# Substitutions in a minibinder against an archaeal AsnC family regulator

The target is an AsnC family transcriptional regulator from Archaea.

Target sequence: MRKLDVKDLEILGLIQENSKLTSQQISKRTRIPITTVHNRIKKLEEEKIIKQYSVQIDKRKIGKMISAYILVSVNYPQQHIKRFSQEEIARKIRQIDGVSEVAIVAGETDIILKIDLDDINSLNDFVVNKLRNIDGIDKTRTMVILHEF

Starting minibinder: SEAEQAAIERQITSIARQALAQLIKFEGNPDSLDDLEFILEILEGLDTALSRIKSKDRKLIAEVRKYVRRARRARAEVEAQQ

Modelled complex:
Amino acid sequence: MRKLDVKDLEILGLIQENSKLTSQQISKRTRIPITTVHNRIKKLEEEKIIKQYSVQIDKRKIGKMISAYILVSVNYPQQHIKRFSQEEIARKIRQIDGVSEVAIVAGETDIILKIDLDDINSLNDFVVNKLRNIDGIDKTRTMVILHEF
Amino acid sequence: SEAEQAAIERQITSIARQALAQLIKFEGNPDSLDDLEFILEILEGLDTALSRIKSKDRKLIAEVRKYVRRARRARAEVEAQQ
């Protein structure tokens, strides 16, 4: 895989802000020839530098009225296998409906996740009945999101 | 800008009010420490957030703190029974 040059980074920056921009629009803004823009984007997709195209949705407008970050601590009774247990737990969390982000993090907390749900009852059900029943989870801390930037 | 910060603070207050209203109506198991901890984590978070933005909604702050005290008492009663 080759290193990205200045042109690749300019194209990626524009796509990241607005993925509906055409090669012509990108060409006009960057002053890179249209054929070069097209070929660069194609290579970025083939190399999985552009992994996928997606959209950001205003969750409240589709009825997801509550969002939260949840901190998860993992119980490590056998230190020799902690790493594998952590990854298995994160994969299980990722598969639960409504979970949009999961990360293994460095710090006093082991995993952080983001979830978007309809209401407090759904959040309680997720935290108490689904999340806390996953083997290896020691503690959770729920932080309702009050504002997103 | 000051206008943007005021709008953010109004949204924080509005979301906090909605969360409290749902928690008041929440029909959990009153003997479940898990449900009480869930409720308390959210309520205490609301209290902290409203304090940090110095919210002028005194009625909301008082109501959040009232329910924090009620949830703490309920948790203590369940813990004493175990």

All structures and binding changes described here come from a computer model, and none is measured.

## I15Q

Predicted affinity rises with I15Q. In the binder's first helix, I15 lies against the target's R60 and L146. Glutamine keeps the L146 contact and adds hydrogen bonds to R60 and the backbone of target M65, so an amide seems to suit this partly polar site. The mutant becomes the baseline.

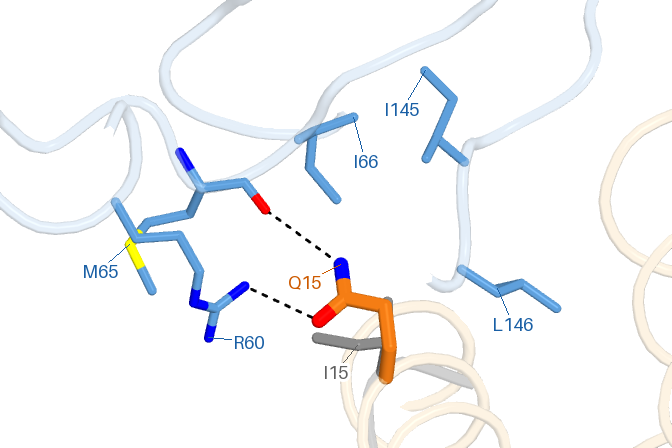
I15Q near target R60, M65 and L146, with the old side chain in gray, the new one in orange and target residues in blue. Only one of the repeated predictions is pictured each time, with dashes for its possible hydrogen bonds; some don't hold up in repeat predictions, and the text doesn't count them.

## Q15Y/F26L

Q15Y/F26L is predicted to bind worse. Tyrosine spreads across the target's I66, V144, I145 and L146 but gives up glutamine's hydrogen bonds. In the binder's loop, F26 touches target I120, N121 and N124, whereas leucine reaches only N124. Either change could be responsible, and neither is kept.

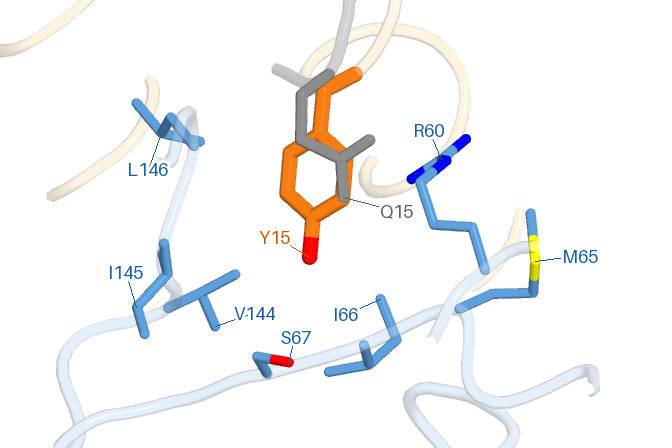
Q15Y among target R60, M65, I66, V144, I145 and L146.

## F38L/E41R

F38L/E41R brings a large predicted loss. In the baseline's second helix, F38 nestles among target I120, L123, N124 and V127, while E41 lies along R141 and hydrogen-bonds to the target backbone at T142. The model cannot place the mutant reliably, so its contacts are unknown. Leucine may underfill the site, and arginine may repel R141.

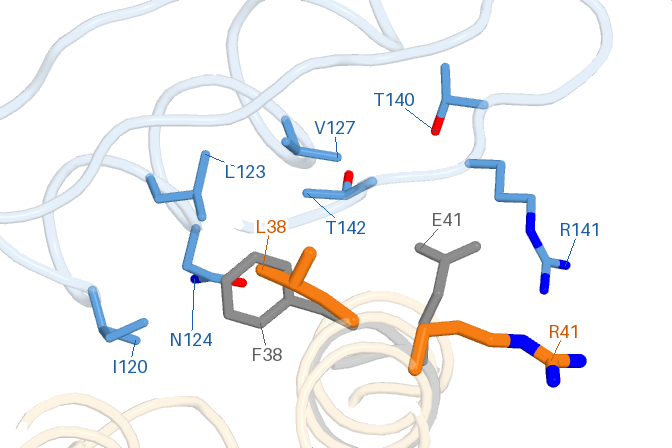
F38L/E41R with target I120, L123, N124, V127, R141 and T142.

## E4Q/F26L

With E4Q/F26L, predicted affinity is essentially unchanged, and the baseline stands. Binder position 4 makes no lasting contact with either side chain. L26 again loses the target's I120 and N121, apparently at little cost, which points to Q15Y as the likelier cause of the Q15Y/F26L result.

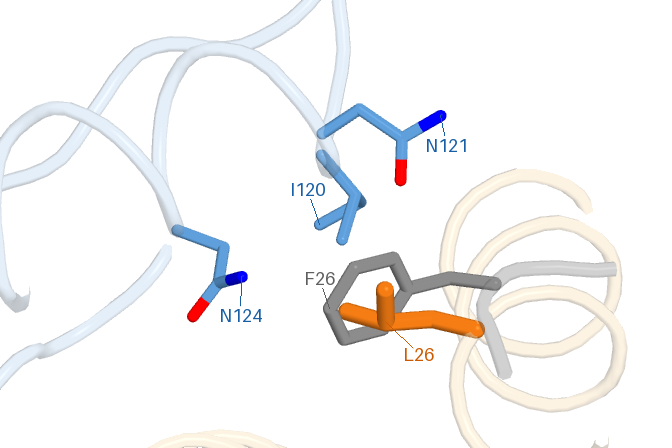
F26L beside target I120, N121 and N124.

## A19M/L23Y

A19M/L23Y comes out behind in the prediction. Both positions are in the first helix, where A19 grazes target I120 and L23 rests against it. Methionine reaches the target's I66 and V144, but tyrosine only skims I120, and binder D35 loses its hydrogen bond to target N124. Together, the larger side chains may crowd this surface.

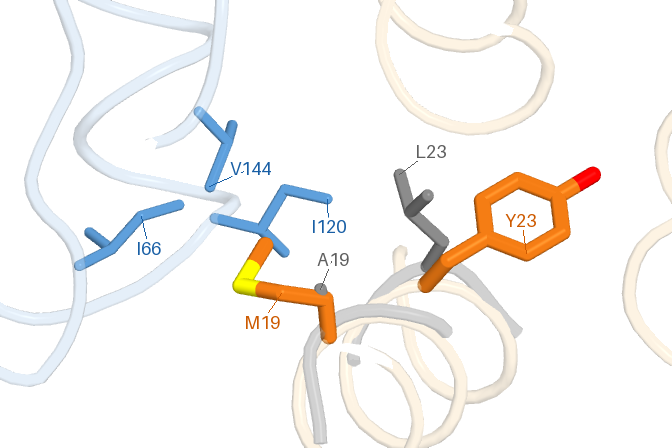
A19M/L23Y with target I66, I120 and V144.

## F26Y

Predicted affinity falls with F26Y. Tyrosine retains phenylalanine's contacts with target I120, N121 and N124 and even adds a hydrogen bond to N124, so the contacts do not explain the loss. One possibility is that the new bond fails to repay the cost of stripping water from the hydroxyl.

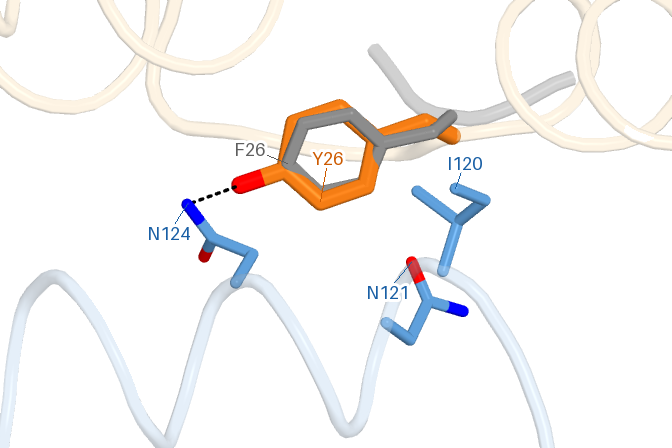
F26Y beside target I120, N121 and N124.

## I8D/Q18Y

I8D/Q18Y gives a predicted gain. Early in the first helix, aspartate preserves isoleucine's contacts with target H147 and F149 and hydrogen-bonds to H147, while binder Q11 loses its own bond to that histidine. Y18 trades glutamine's hydrogen bond to target R60 for contact with M65 and I66, a nonpolar patch well suited to an aromatic ring. Either substitution could account for the gain, and both join Q15 in the baseline.

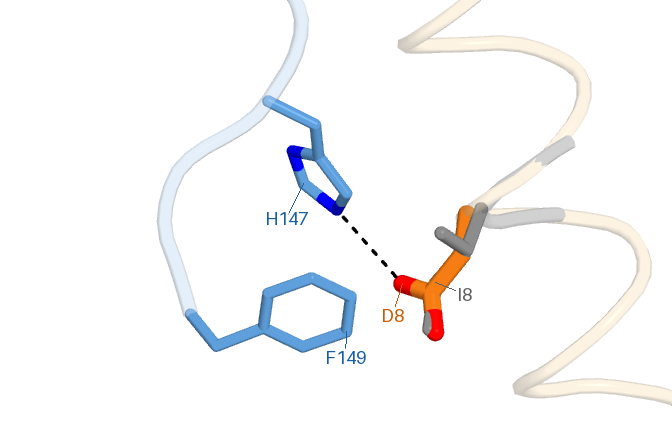
I8D next to target H147 and F149.

## F38Y/E41I

F38Y/E41I is predicted to bind far worse. No dependable arrangement of the complex emerges, so only the old contacts offer clues. Tyrosine would bring a hydroxyl toward the target's nonpolar I120, L123 and V127, and isoleucine has no polar tip to bond with the T142 backbone. This pair of binder positions looks sensitive, though their effects cannot be separated.

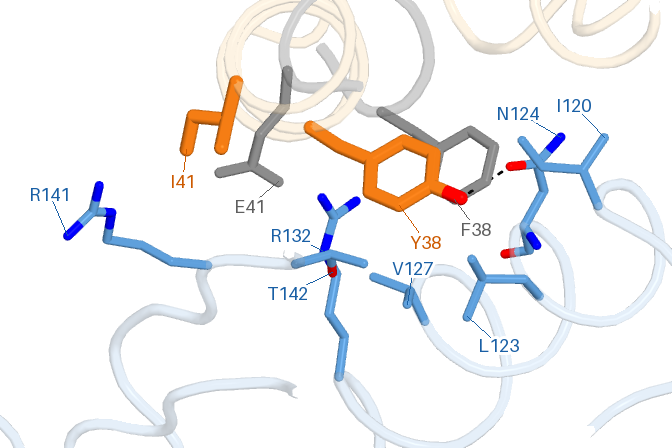
F38Y/E41I with target I120, L123, N124, V127, R141 and T142.

## A16S/D35S

The model rates A16S/D35S as less likely to bind. Alanine and serine at binder position 16 both just brush target L146. The clearer change is in the second helix, where D35 hydrogen-bonds to target N124 and the shorter serine scarcely reaches it.

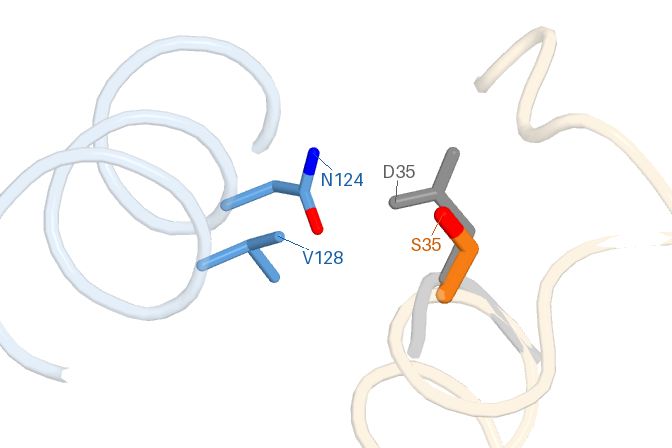
D35S near target N124 and V128.

## A16S/E41Q

A16S/E41Q comes out level in the prediction and is not kept. S16 again only brushes target L146, and its apparent harmlessness here implicates D35S in the previous loss. Glutamine retains E41's contact with target R141 and its backbone hydrogen bond at T142, adding another at T140. A negative charge therefore seems unnecessary at binder position 41.

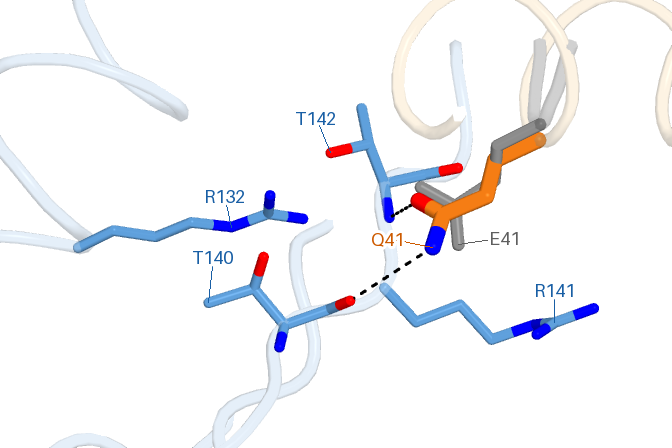
E41Q alongside target T140, R141 and T142.

## Q11A/N29R

Q11A/N29R makes no real difference to predicted affinity, so the baseline holds. Binder Q11, which no longer hydrogen-bonds to target H147, simply touches it, and alanine does the same. In the binder's loop, neither N29 nor R29 engages the target consistently.

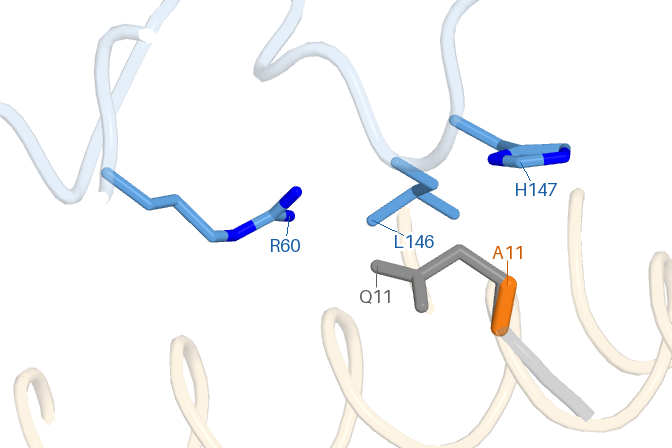
Q11A with target R60, L146 and H147.

## N29R/S32W

A predicted loss follows N29R/S32W. R29 now hydrogen-bonds to target N121, while loop position 32 stays clear of the target as serine or tryptophan. In the second helix, binder D34 loses target V128 and its salt bridge to R132, and binder F38 loses target V127. The bulky tryptophan may reshape the loop and shift this helix, which would show how a residue can matter without touching the target.

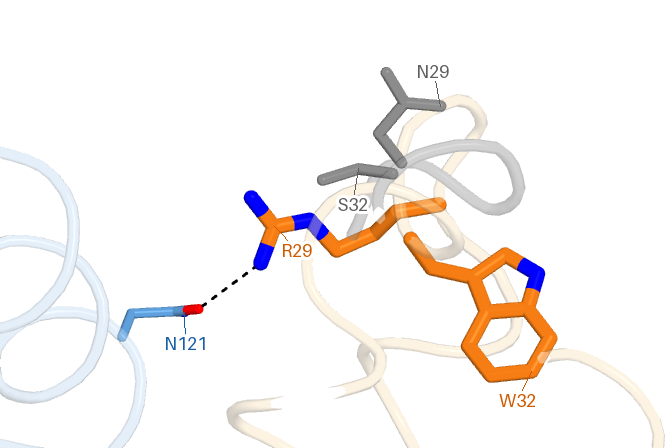
N29R/S32W near target N121, with the old binder superimposed on the new pose.

## A19V/E41Q

A19V/E41Q comes out ahead in the prediction. Where alanine grazes only target I120, valine lightly touches I66, I120 and V144. Q41 again bonds to the target backbone at T140 and T142, and binder I42 gains contact with T142. Since E41Q was neutral alongside A16S, a better fit of valine among these nonpolar residues is a plausible explanation, although it is not tested alone. Both substitutions enter the baseline.

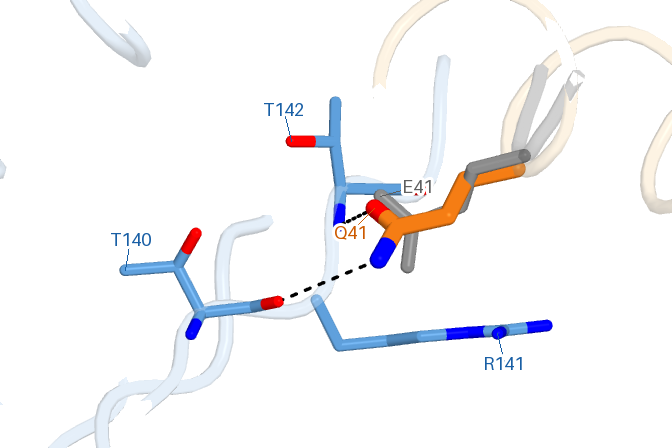
E41Q against target T140, R141 and T142.

## E4Q/N29R

Predicted affinity holds steady with E4Q/N29R, and neither substitution is adopted. Binder position 4 remains away from the target. Arginine extends farther than the binder's original asparagine but makes only glancing contact with target V128 and N129, probably too little to matter.

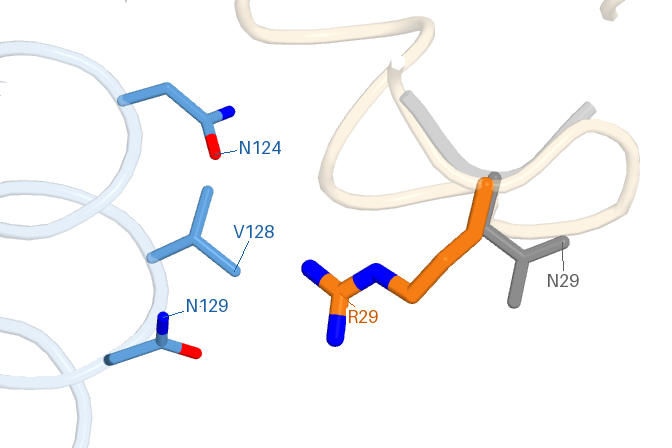
N29R near target N124, V128 and N129.

## L23V/D35E

L23V/D35E is predicted to bind about as well as the baseline, which stays in place. The shorter V23 loses target I120, as does binder F26. E35 replaces aspartate's hydrogen bond to target N124 with close contact against N124 and V128. That bond may thus be dispensable if the side chain, unlike serine, still reaches the surface, though the two substitutions could also offset each other.

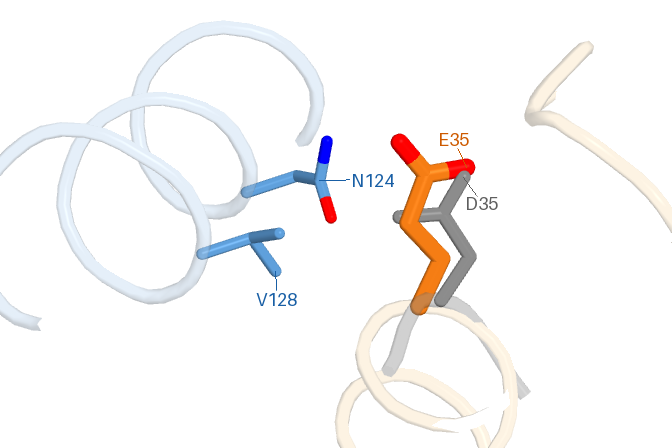
D35E beside target N124 and V128.

## Q15I/F26L

Q15I/F26L lowers predicted affinity. Restoring isoleucine keeps contact with target R60 and L146 but removes the hydrogen bonds to R60 and the M65 backbone. L26 once more touches only target N124. Because F26L was tolerated alongside E4Q, the missing glutamine is the likelier cause, consistent with the I15Q result.

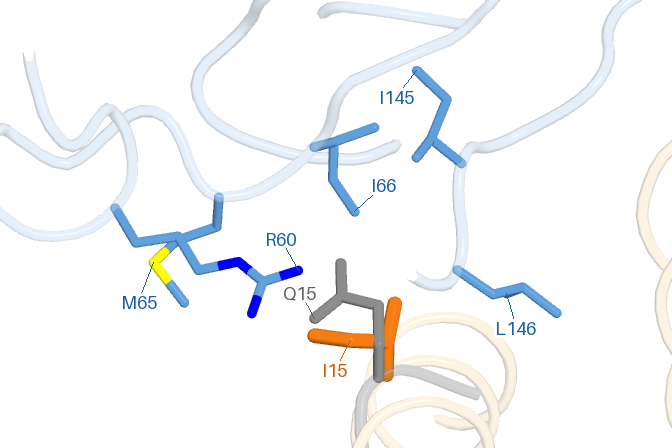
Q15I among target R60, M65 and L146.

## L23K

Predicted affinity falls sharply with L23K. Lysine loses leucine's contact with target I120, and the binder's F26 and D35 both let go of target N124. Valine also lost I120 without an overall penalty in L23V/D35E, so that contact alone is an unlikely explanation. More probably, a charge is poorly accommodated in this nonpolar spot and unsettles its neighbors.

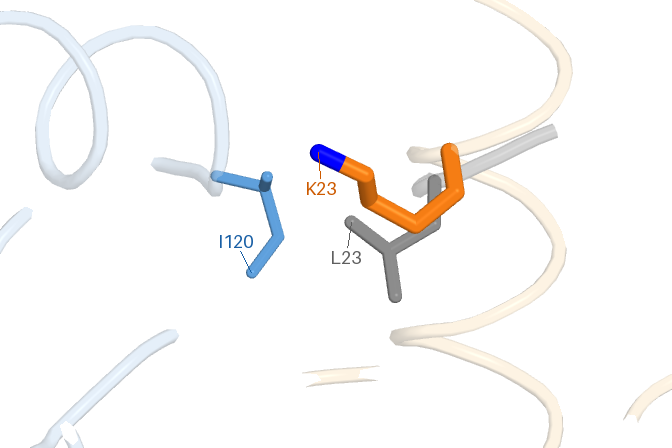
L23K near target I120.

## N29R

On its own, N29R leaves the prediction about where it was and is not retained. Asparagine has no persistent target contact, and arginine merely skims target V128 and N129. This supports S32W, alone or in combination, as the source of the N29R/S32W loss.

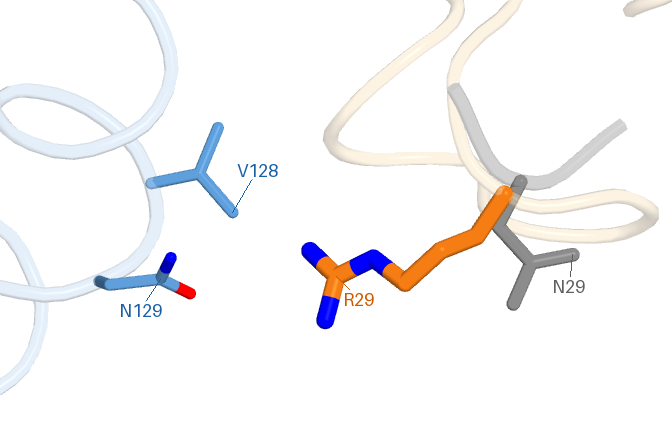
N29R near target V128 and N129.

## D34Q/A49L

D34Q/A49L is predicted to bind much worse. Glutamine keeps aspartate's contact with target V128 but loses the salt bridge to R132. Farther along the second helix, leucine presses against target L146, which alanine only grazes. The salt bridge may matter, but it also disappeared in E4Q/F26L with no predicted penalty, so crowding by L49 is a credible contributor too.

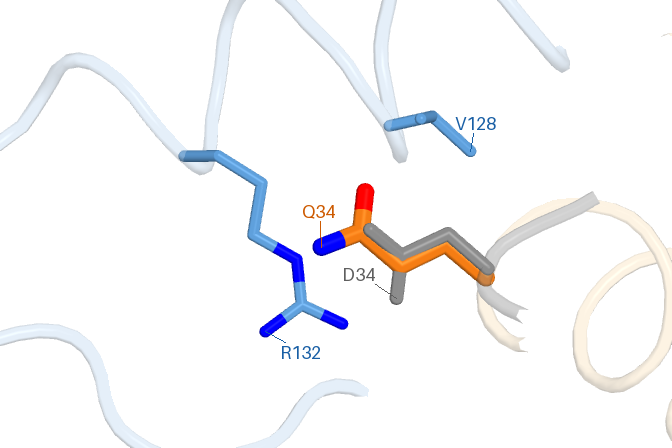
D34Q with target V128 and R132.

## What this target wants from a binder

The best design carries I8D/I15Q/Q18Y/A19V/E41Q. It is predicted to bind far better than the starting minibinder, and the model is confident in its interface.

Final sequence: SEAEQAADERQITSQARYVLAQLIKFEGNPDSLDDLEFILQILEGLDTALSRIKSKDRKLIAEVRKYVRRARRARAEVEAQQ

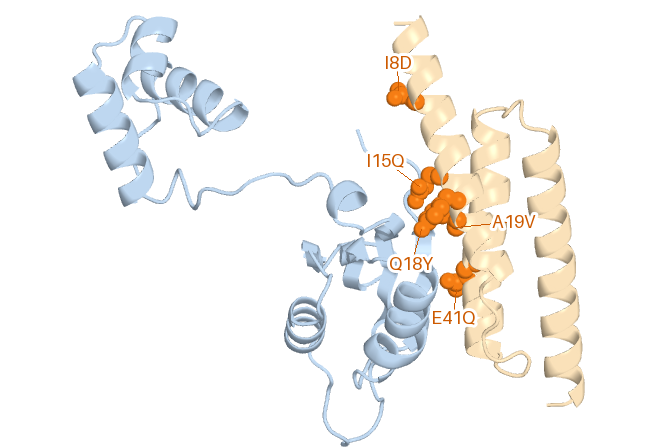
The final complex, with the target in pale blue, the binder in pale orange and side chains that differ from the start as orange spheres.

Along the binder's first helix, the predictions favor polar groups with specific partners, set among nonpolar contacts. The clearest case is Q15, which bonds to target R60 and the M65 backbone. D8 against target H147 and Y18 over target M65 and I66 are favored as a pair. Modest nonpolar side chains suit binder positions 19 and 23 near target I120, and F26 in the loop fares better than tyrosine.

In the second helix, the predictions favor keeping F38 among target I120, L123, N124 and V127, together with glutamine or glutamate at 41 to bond with the target backbone. They also support retaining D34 opposite target R132, and aspartate or glutamate at 35 beside target N124. Binder I12, I42 and L46 cover the target's V144 and L146, but are never varied. Binder positions 4, 11 and 29 tolerate the substitutions tried.

The changes to avoid, by the model, are lysine at binder position 23, tyrosine at 26, replacing Q15 with isoleucine or tyrosine, and the tested replacements of F38 and E41 together. Serine at 35 and added bulk at 32, 49, or 19 and 23 together are also suspect, although each appears only in a double mutant. Extra contacts alone do not ensure a predicted gain, so judge each side chain by how it fits its partners and what it does to its neighbors.